The target was a DUF1993 domain-containing protein from Pseudomonas.

Target sequence: MSVYSITIPCFAQMLRALASLLSKGQDSALERGYDPEILLGARLAPDMHDLARQIQYACTQAQEAVQRLTRQPVLLLTPPESLAAAQVLIEHTLAILDAADRAQIEEGAGREIAIELPNGMAFDMTGSEYAVNWAIPQFYFHLVTAYNILRHNGVPLGKADYVQHMFAYLRP

Starting minibinder: SRELVREYLRLSEEYQAASRRQARADDSKDEAERERAARERAEAARRFHAVDKRLHEFLGDDWK

A model of the two together, with the target as the first chain:
Amino acid sequence: MSVYSITIPCFAQMLRALASLLSKGQDSALERGYDPEILLGARLAPDMHDLARQIQYACTQAQEAVQRLTRQPVLLLTPPESLAAAQVLIEHTLAILDAADRAQIEEGAGREIAIELPNGMAFDMTGSEYAVNWAIPQFYFHLVTAYNILRHNGVPLGKADYVQHMFAYLRP
Amino acid sequence: SRELVREYLRLSEEYQAASRRQARADDSKDEAERERAARERAEAARRFHAVDKRLHEFLGDDWK
């Protein structure tokens, strides 16, 4: 399994799922008679980040995986202020993943990656360790949290929405 | 059934494409474009939600 194959296409397929979850969330809110934009402020607990932040952080992890593994500057994102802005952010992130060069990502597997925190703590990892132990867990944490916020608020979601891509493997 | 899954995937793609067009149009100053995108999304959404309900009923509790 290559670092590219376990990150880039995997993050892309899940971000396409996230876009669909948000579309269903918008329609669920409209059917229930409330402003869909309220969903962006919903959260599972008072001390957890809201949906807008979960979307931002999922996109951040996907973009940073490309940037860190190809030695590009890490760009800062801001939380989307609307569901439309969230869809645009996801689309932009998908474009970055689509443009990522496989050979360049694979060259990053053996390189040193430093994750530096504002409090001065830093994690030193190879690109492979970074992908497996940081990028993947962090991306899925935020993606699944976004799913759960939406489902908690009554959006009609199930696992077919989360892993729609599995239907491509359906036995003939 | 396989026909249900094929229709679901087709309508899901149309729904997502219409949703992307509407999201892009939200930043546009062209009111006609915004209205057209909204109409197309509404129709795509109607079709998708119908097949989505049928698919979830077919898949049952194991997929919840």

Every structure and outcome described here was predicted by computation, and none was measured.

The first step, R2W/R41T, scored far below the starting design, which remained the template. Binder Arg2, on helix 1, had hydrogen-bonded to the backbone of target Arg171 and Pro172. Binder Arg41, on helix 2, had bonded to the target's Ser23 backbone and formed a salt bridge with its Asp27. The variant could not be placed reliably, and either edit might have been responsible.

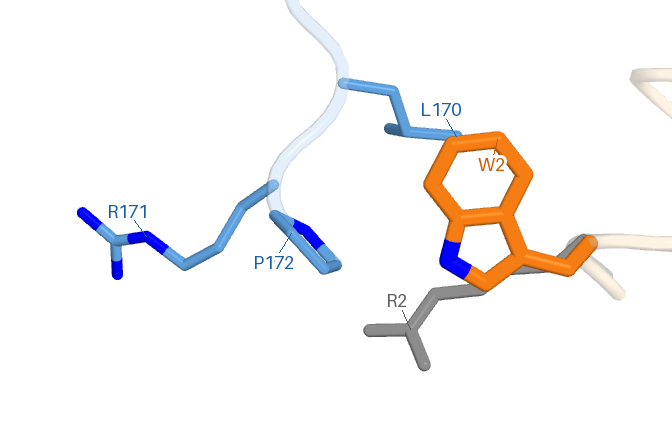
R2W laid onto the earlier pose near target Leu170, Arg171 and Pro172, with the old side chain gray, the new one orange and target residues blue. These views use one predicted model apiece and draw its polar contacts as dashes; the description keeps to bonds found in a majority of the models.

H56F/K64I was expected to hurt binding. Binder His56, on helix 2, had hydrogen-bonded to target Asp161, whereas phenylalanine, which has no polar group, found no lasting contact. The binder's terminal residue only grazed the target as either lysine or isoleucine, making the lost bond the likelier cause.

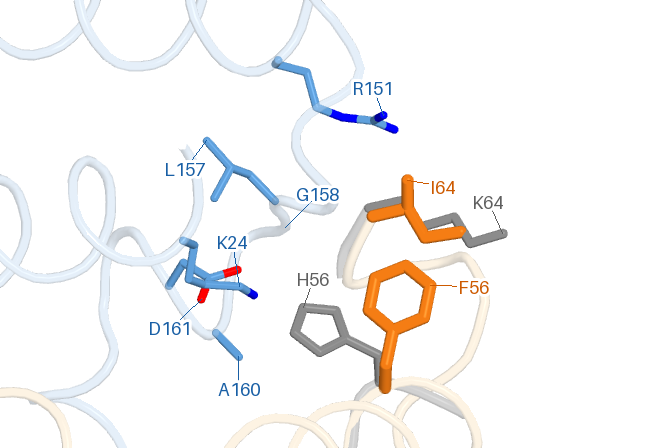
H56F/K64I near target Arg151, Ala160 and Asp161.

A37L scored above the template and replaced it. Neither alanine nor leucine at this helix 2 position made steady contact with the target, and binder Gln16 lost its hydrogen bond to the target's Ser20 backbone. The contacts did not explain the gain, though leucine may have improved the binder's own packing.

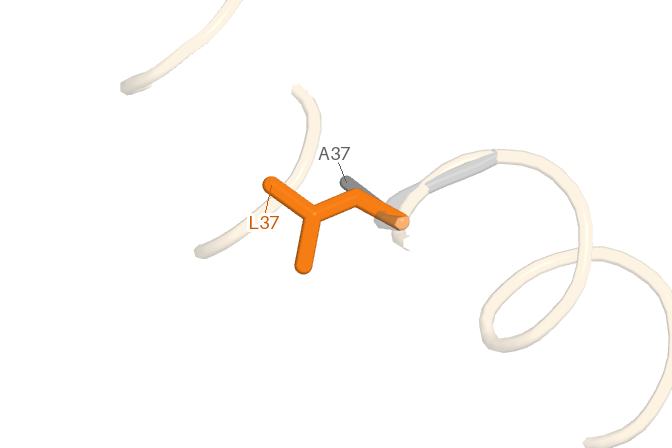
A37L, with no target residue close enough to draw.

Y15Q/D52E was far inferior by the score and gave no dependable pose. Binder Tyr15, on helix 1, had rested against target Ser23 while hydrogen-bonding to Asp27 and the backbone of Ser23 and Lys24. Binder Asp52, on helix 2, had paired with target Lys24. Glutamine lacks the ring's reach and glutamate moves the charge outward, so both sites may have suffered.

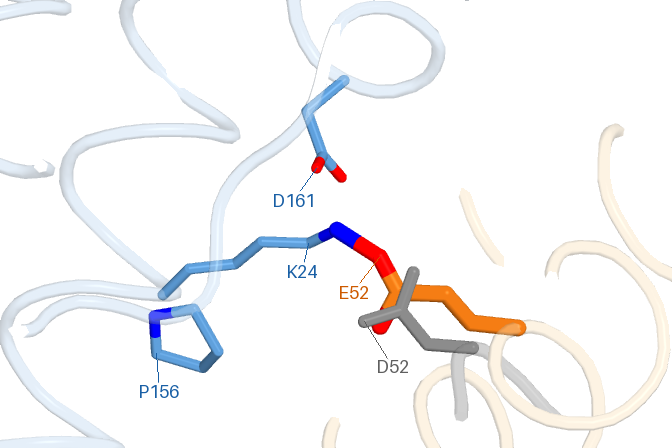
D52E beside target Lys24, Pro156 and Asp161.

Q16Y/R41T was expected to be a much weaker binder. The edits put a bulky ring where binder Gln16, on helix 1, lay against target Ser20, and again removed the arginine that paired with target Asp27. No convincing complex emerged, and the failure of both R41T variants cast suspicion on that edit.

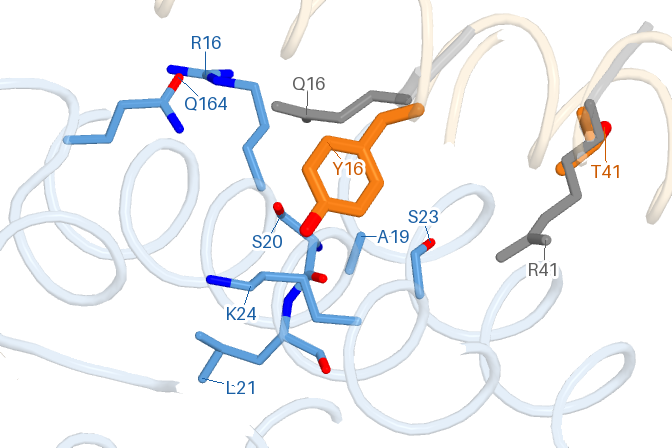
Q16Y/R41T laid onto the earlier pose near target Ala19, Ser20, Ser23 and Lys24.

With Q16E/D52E, the score fell far below the template's. An acid now replaced the neutral amide facing target Ser20, and the binder's partner for target Lys24 was again lengthened. The pose was too uncertain to tell the two effects apart.

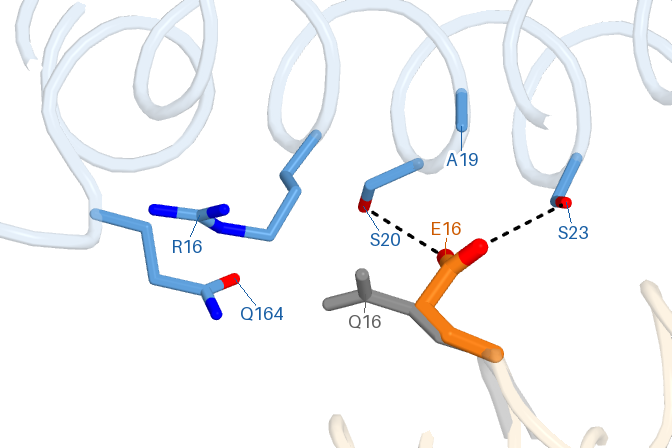
Q16E near target Arg16, Ala19, Ser20 and Ser23.

Y15S/H49N was expected to hurt badly. Binder His49, on helix 2, had leaned on target Asp27 and hydrogen-bonded to it, so both edits shortened side chains serving that aspartate. Serine and asparagine can donate hydrogen bonds but perhaps could not span the gap, and the binder had no clear placement.

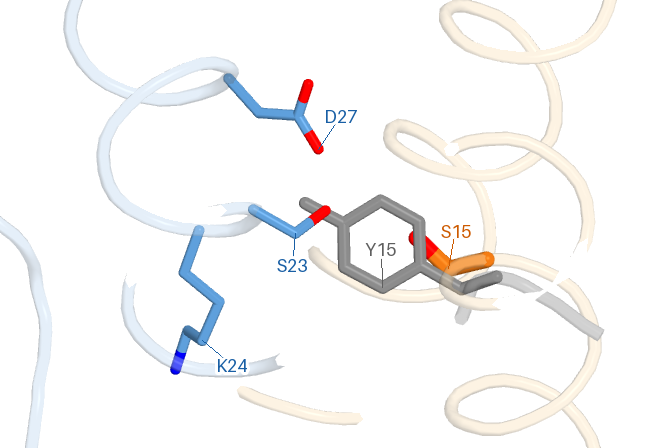
Y15S beside target Ser23, Lys24 and Asp27.

E14T/Q16M proved superior by the score and became the template. Binder position 14, on helix 1, had no stable target contact before or after. Met16, however, spread across target Ala19, Ser20 and Ser23, where glutamine had touched only Ser20. Binder Tyr15 and Arg41 gained hydrogen bonds to target Ser23, while Arg2 lost its bond to target Arg171. A flexible, nonpolar chain plausibly suited these small residues, although Q16M was not tested alone.

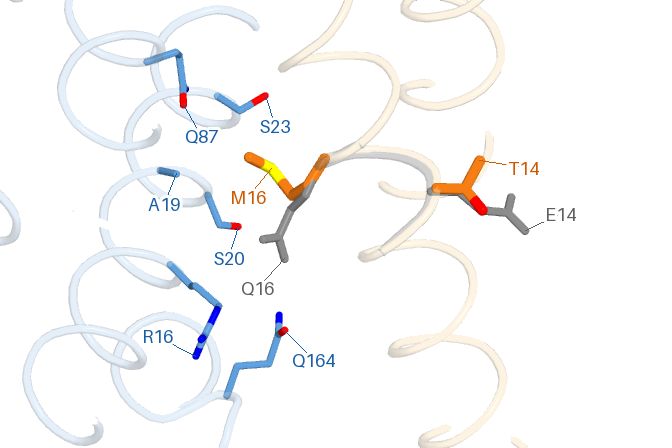
E14T/Q16M near target Ala19, Ser20 and Ser23.

D52Y/L55K scored far below this new template, with no trustworthy pose. Tyrosine removed the charge that had paired with target Lys24, and lysine put a charge where binder Leu55, on helix 2, had nestled against target Phe167. Either could have disrupted the fit.

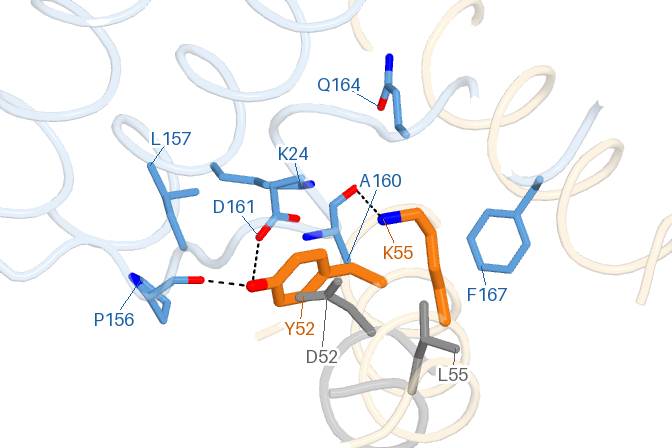
D52Y/L55K near target Lys24, Asp161 and Phe167.

Y15T/R41Y was also expected to bind far more weakly. Both original binder residues had hydrogen-bonded to target Ser23 and engaged Asp27. Threonine is much shorter than tyrosine, and tyrosine cannot replace arginine's salt bridge, which may be why the model settled on no definite arrangement.

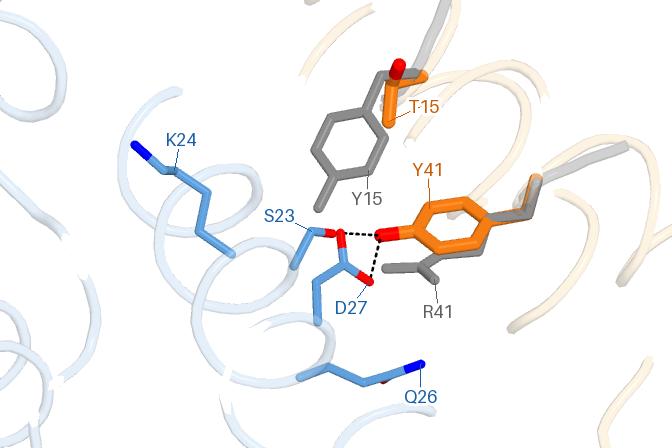
Y15T/R41Y beside target Ser23, Lys24, Gln26 and Asp27.

R41A, on its own, was far inferior by the score. A methyl group could supply neither the hydrogen bonds to target Ser23 nor the charge for Asp27, and no reliable pose remained. Losing binder Arg41 was thus enough to undo the predicted complex, and could account for the earlier failures involving this position.

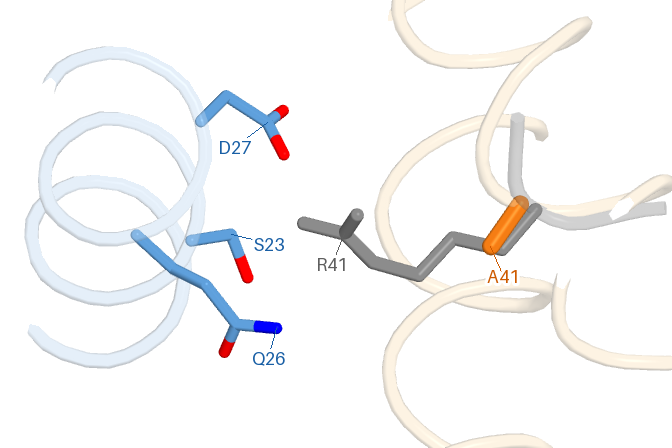
R41A facing target Ser23, Gln26 and Asp27.

The single edit D52E was expected to hurt severely. Like the aspartate, binder Glu52 formed a salt bridge with target Lys24 and sat near the like charge of target Asp161, so the contacts did not explain the drop. The extra methylene may have made it harder to fit the acid between those two charges.

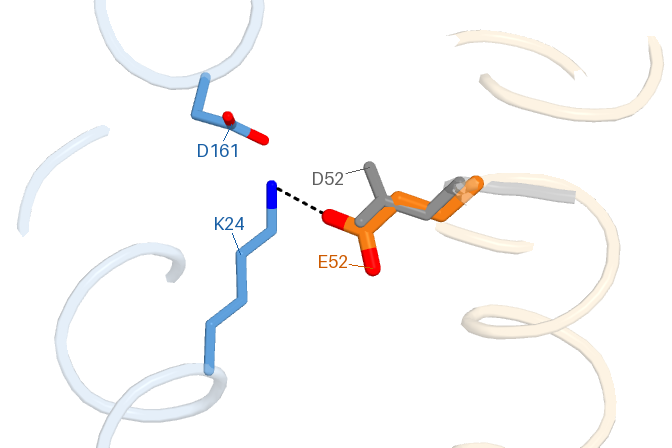
D52E beside target Lys24 and Asp161.

L55K alone scored far below the template. The lysine still touched target Phe167 and even gained a salt bridge to Asp161, but binder Tyr8 and Leu9, on helix 1, lost their hold on target Gln164. The new ion pair apparently did not repay the disturbance to this largely nonpolar cluster.

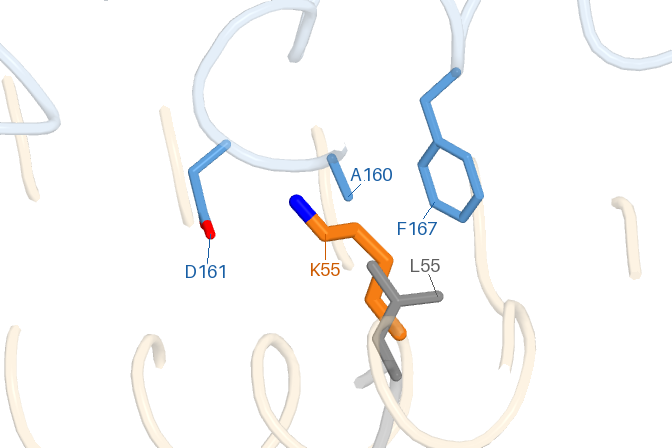
L55K near target Ala160, Asp161 and Phe167.

R41Y/L55F was expected to be a far weaker binder. Binder Tyr41 hydrogen-bonded to target Asp27, but the salt bridge and the arginine's bonds to Ser23 were gone. Binder Phe55 kept contact with target Phe167, which now met binder Leu59 and Trp63 instead of Val5, Tyr8 and Leu9. That rearrangement may have been costly, but the missing arginine could have sufficed.

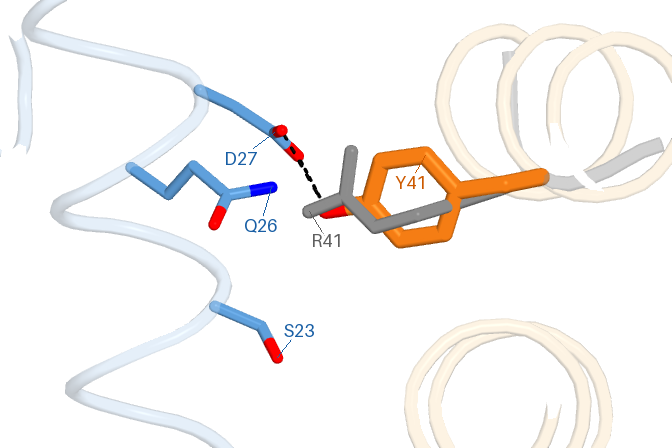
R41Y beside target Ser23, Gln26 and Asp27.

S12H/D26A was expected to help and was carried forward as the template. On helix 1, binder Ser12 had hydrogen-bonded only to target Gln164. Histidine kept that bond, lay against the glutamine and also bonded to target Ser20. In the binder's loop, Ala26 merely brushed target Ala84, where aspartate had sat more snugly, and binder Arg2 regained its bond to target Arg171. The histidine's bridging of two target helices was the more appealing explanation, but the edits were not separated.

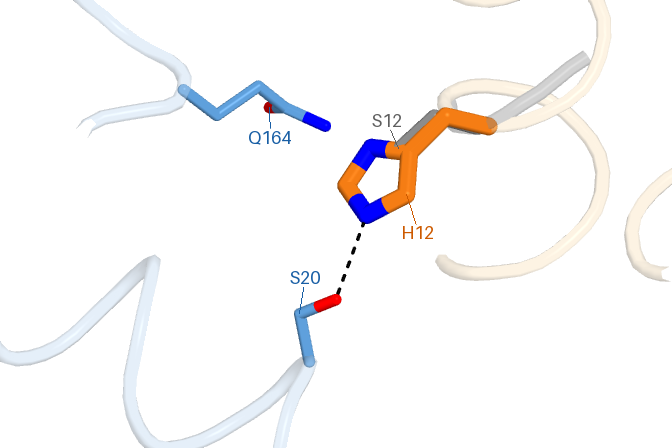
S12H beside target Ser20 and Gln164.

R2L scored about level with the template, which was kept. Binder Leu2 traded the hydrogen bond to the target's Arg171 backbone for nonpolar contact with Leu170 and Pro172, suggesting that this end of the helix could use either chemistry.

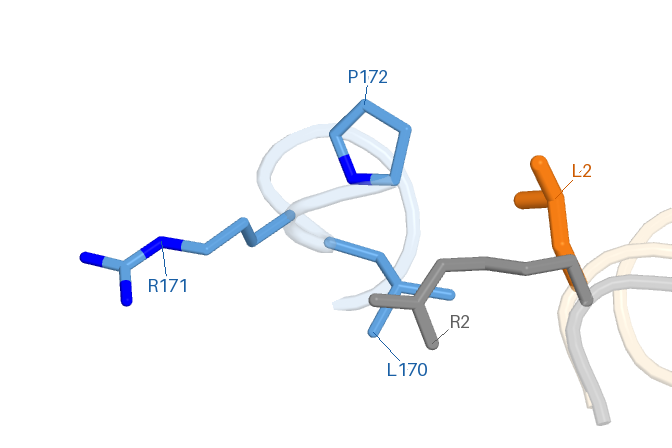
R2L near target Leu170, Arg171 and Pro172.

R2K/H56Q was expected to make little difference and was not adopted. Binder Lys2 rested on target Pro172 without bonding to Arg171, and binder Gln56 hydrogen-bonded to the backbone of target Pro156 instead of to Asp161. Unlike the earlier phenylalanine, glutamine could still find a polar partner, perhaps explaining why it was tolerated.

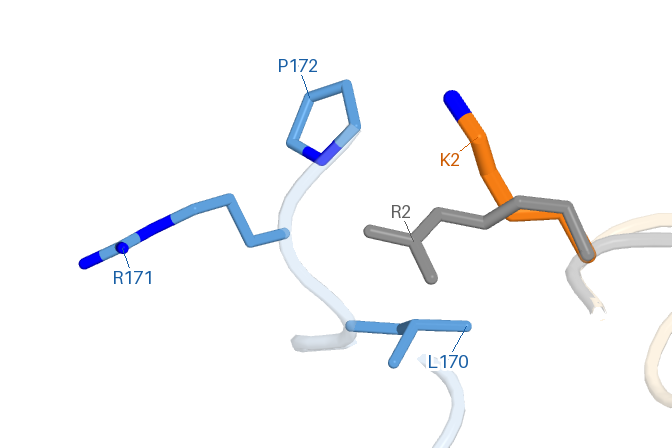
R2K near target Leu170, Arg171 and Pro172.

Y8R/R41E was far inferior by the score and yielded no credible pose. Binder Tyr8 had hydrogen-bonded to target Gln164 and packed against it and Phe167. Arginine brought charge into that patch, while binder Glu41 would be expected to repel target Asp27. Since losing Arg41 was already so damaging, the cost of Y8R remained unknown.

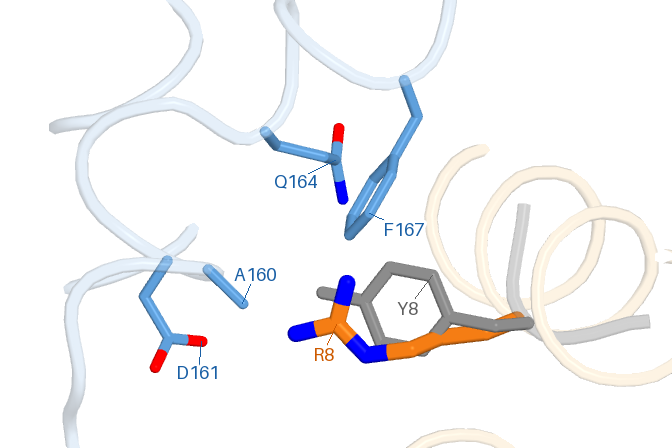
Y8R laid onto the earlier pose near target Asp161, Gln164 and Phe167.

The best design carried S12H/E14T/Q16M/D26A/A37L. It scored far above the starting design, and its interface was predicted with confidence.

Final sequence: SRELVREYLRLHETYMAASRRQARAADSKDEAERERLARERAEAARRFHAVDKRLHEFLGDDWK

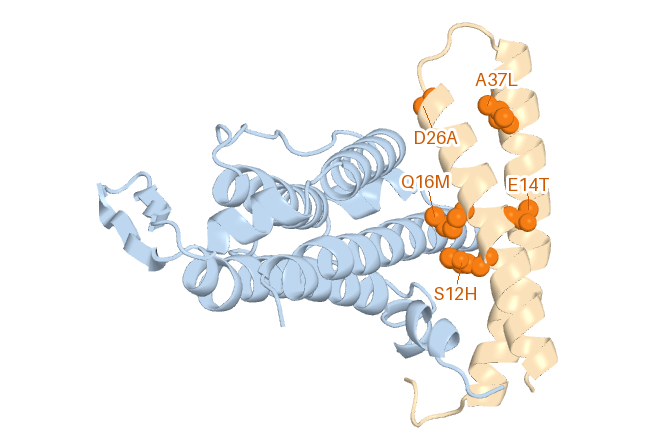
The final complex, with the target pale blue, the binder pale orange and side chains that differ from the start as orange spheres.

The predictions favored a binder that held two main patches. At the target helix bearing Ser20, Ser23, Lys24 and Asp27, they called for a long cationic hydrogen-bond donor, Arg41, and a short acid, Asp52. Binder Tyr15 and His49 completed this polar network, although neither was changed alone. Around target Gln164 and Phe167, they favored the nonpolar and aromatic surfaces of binder Val5, Tyr8, Leu9 and Leu55.

Binder His12, bridging target Ser20 and Gln164, and Met16, covering the small residues around Ser20, each arrived in a favorable pair of edits. Leu37 helped without steady target contact. Binder position 2 accepted arginine, leucine or lysine, and position 56 seemed to prefer a polar side chain. The predictions argued most clearly against replacing Arg41, lengthening Asp52 or putting lysine in place of Leu55, even where the substitute kept or added a salt bridge.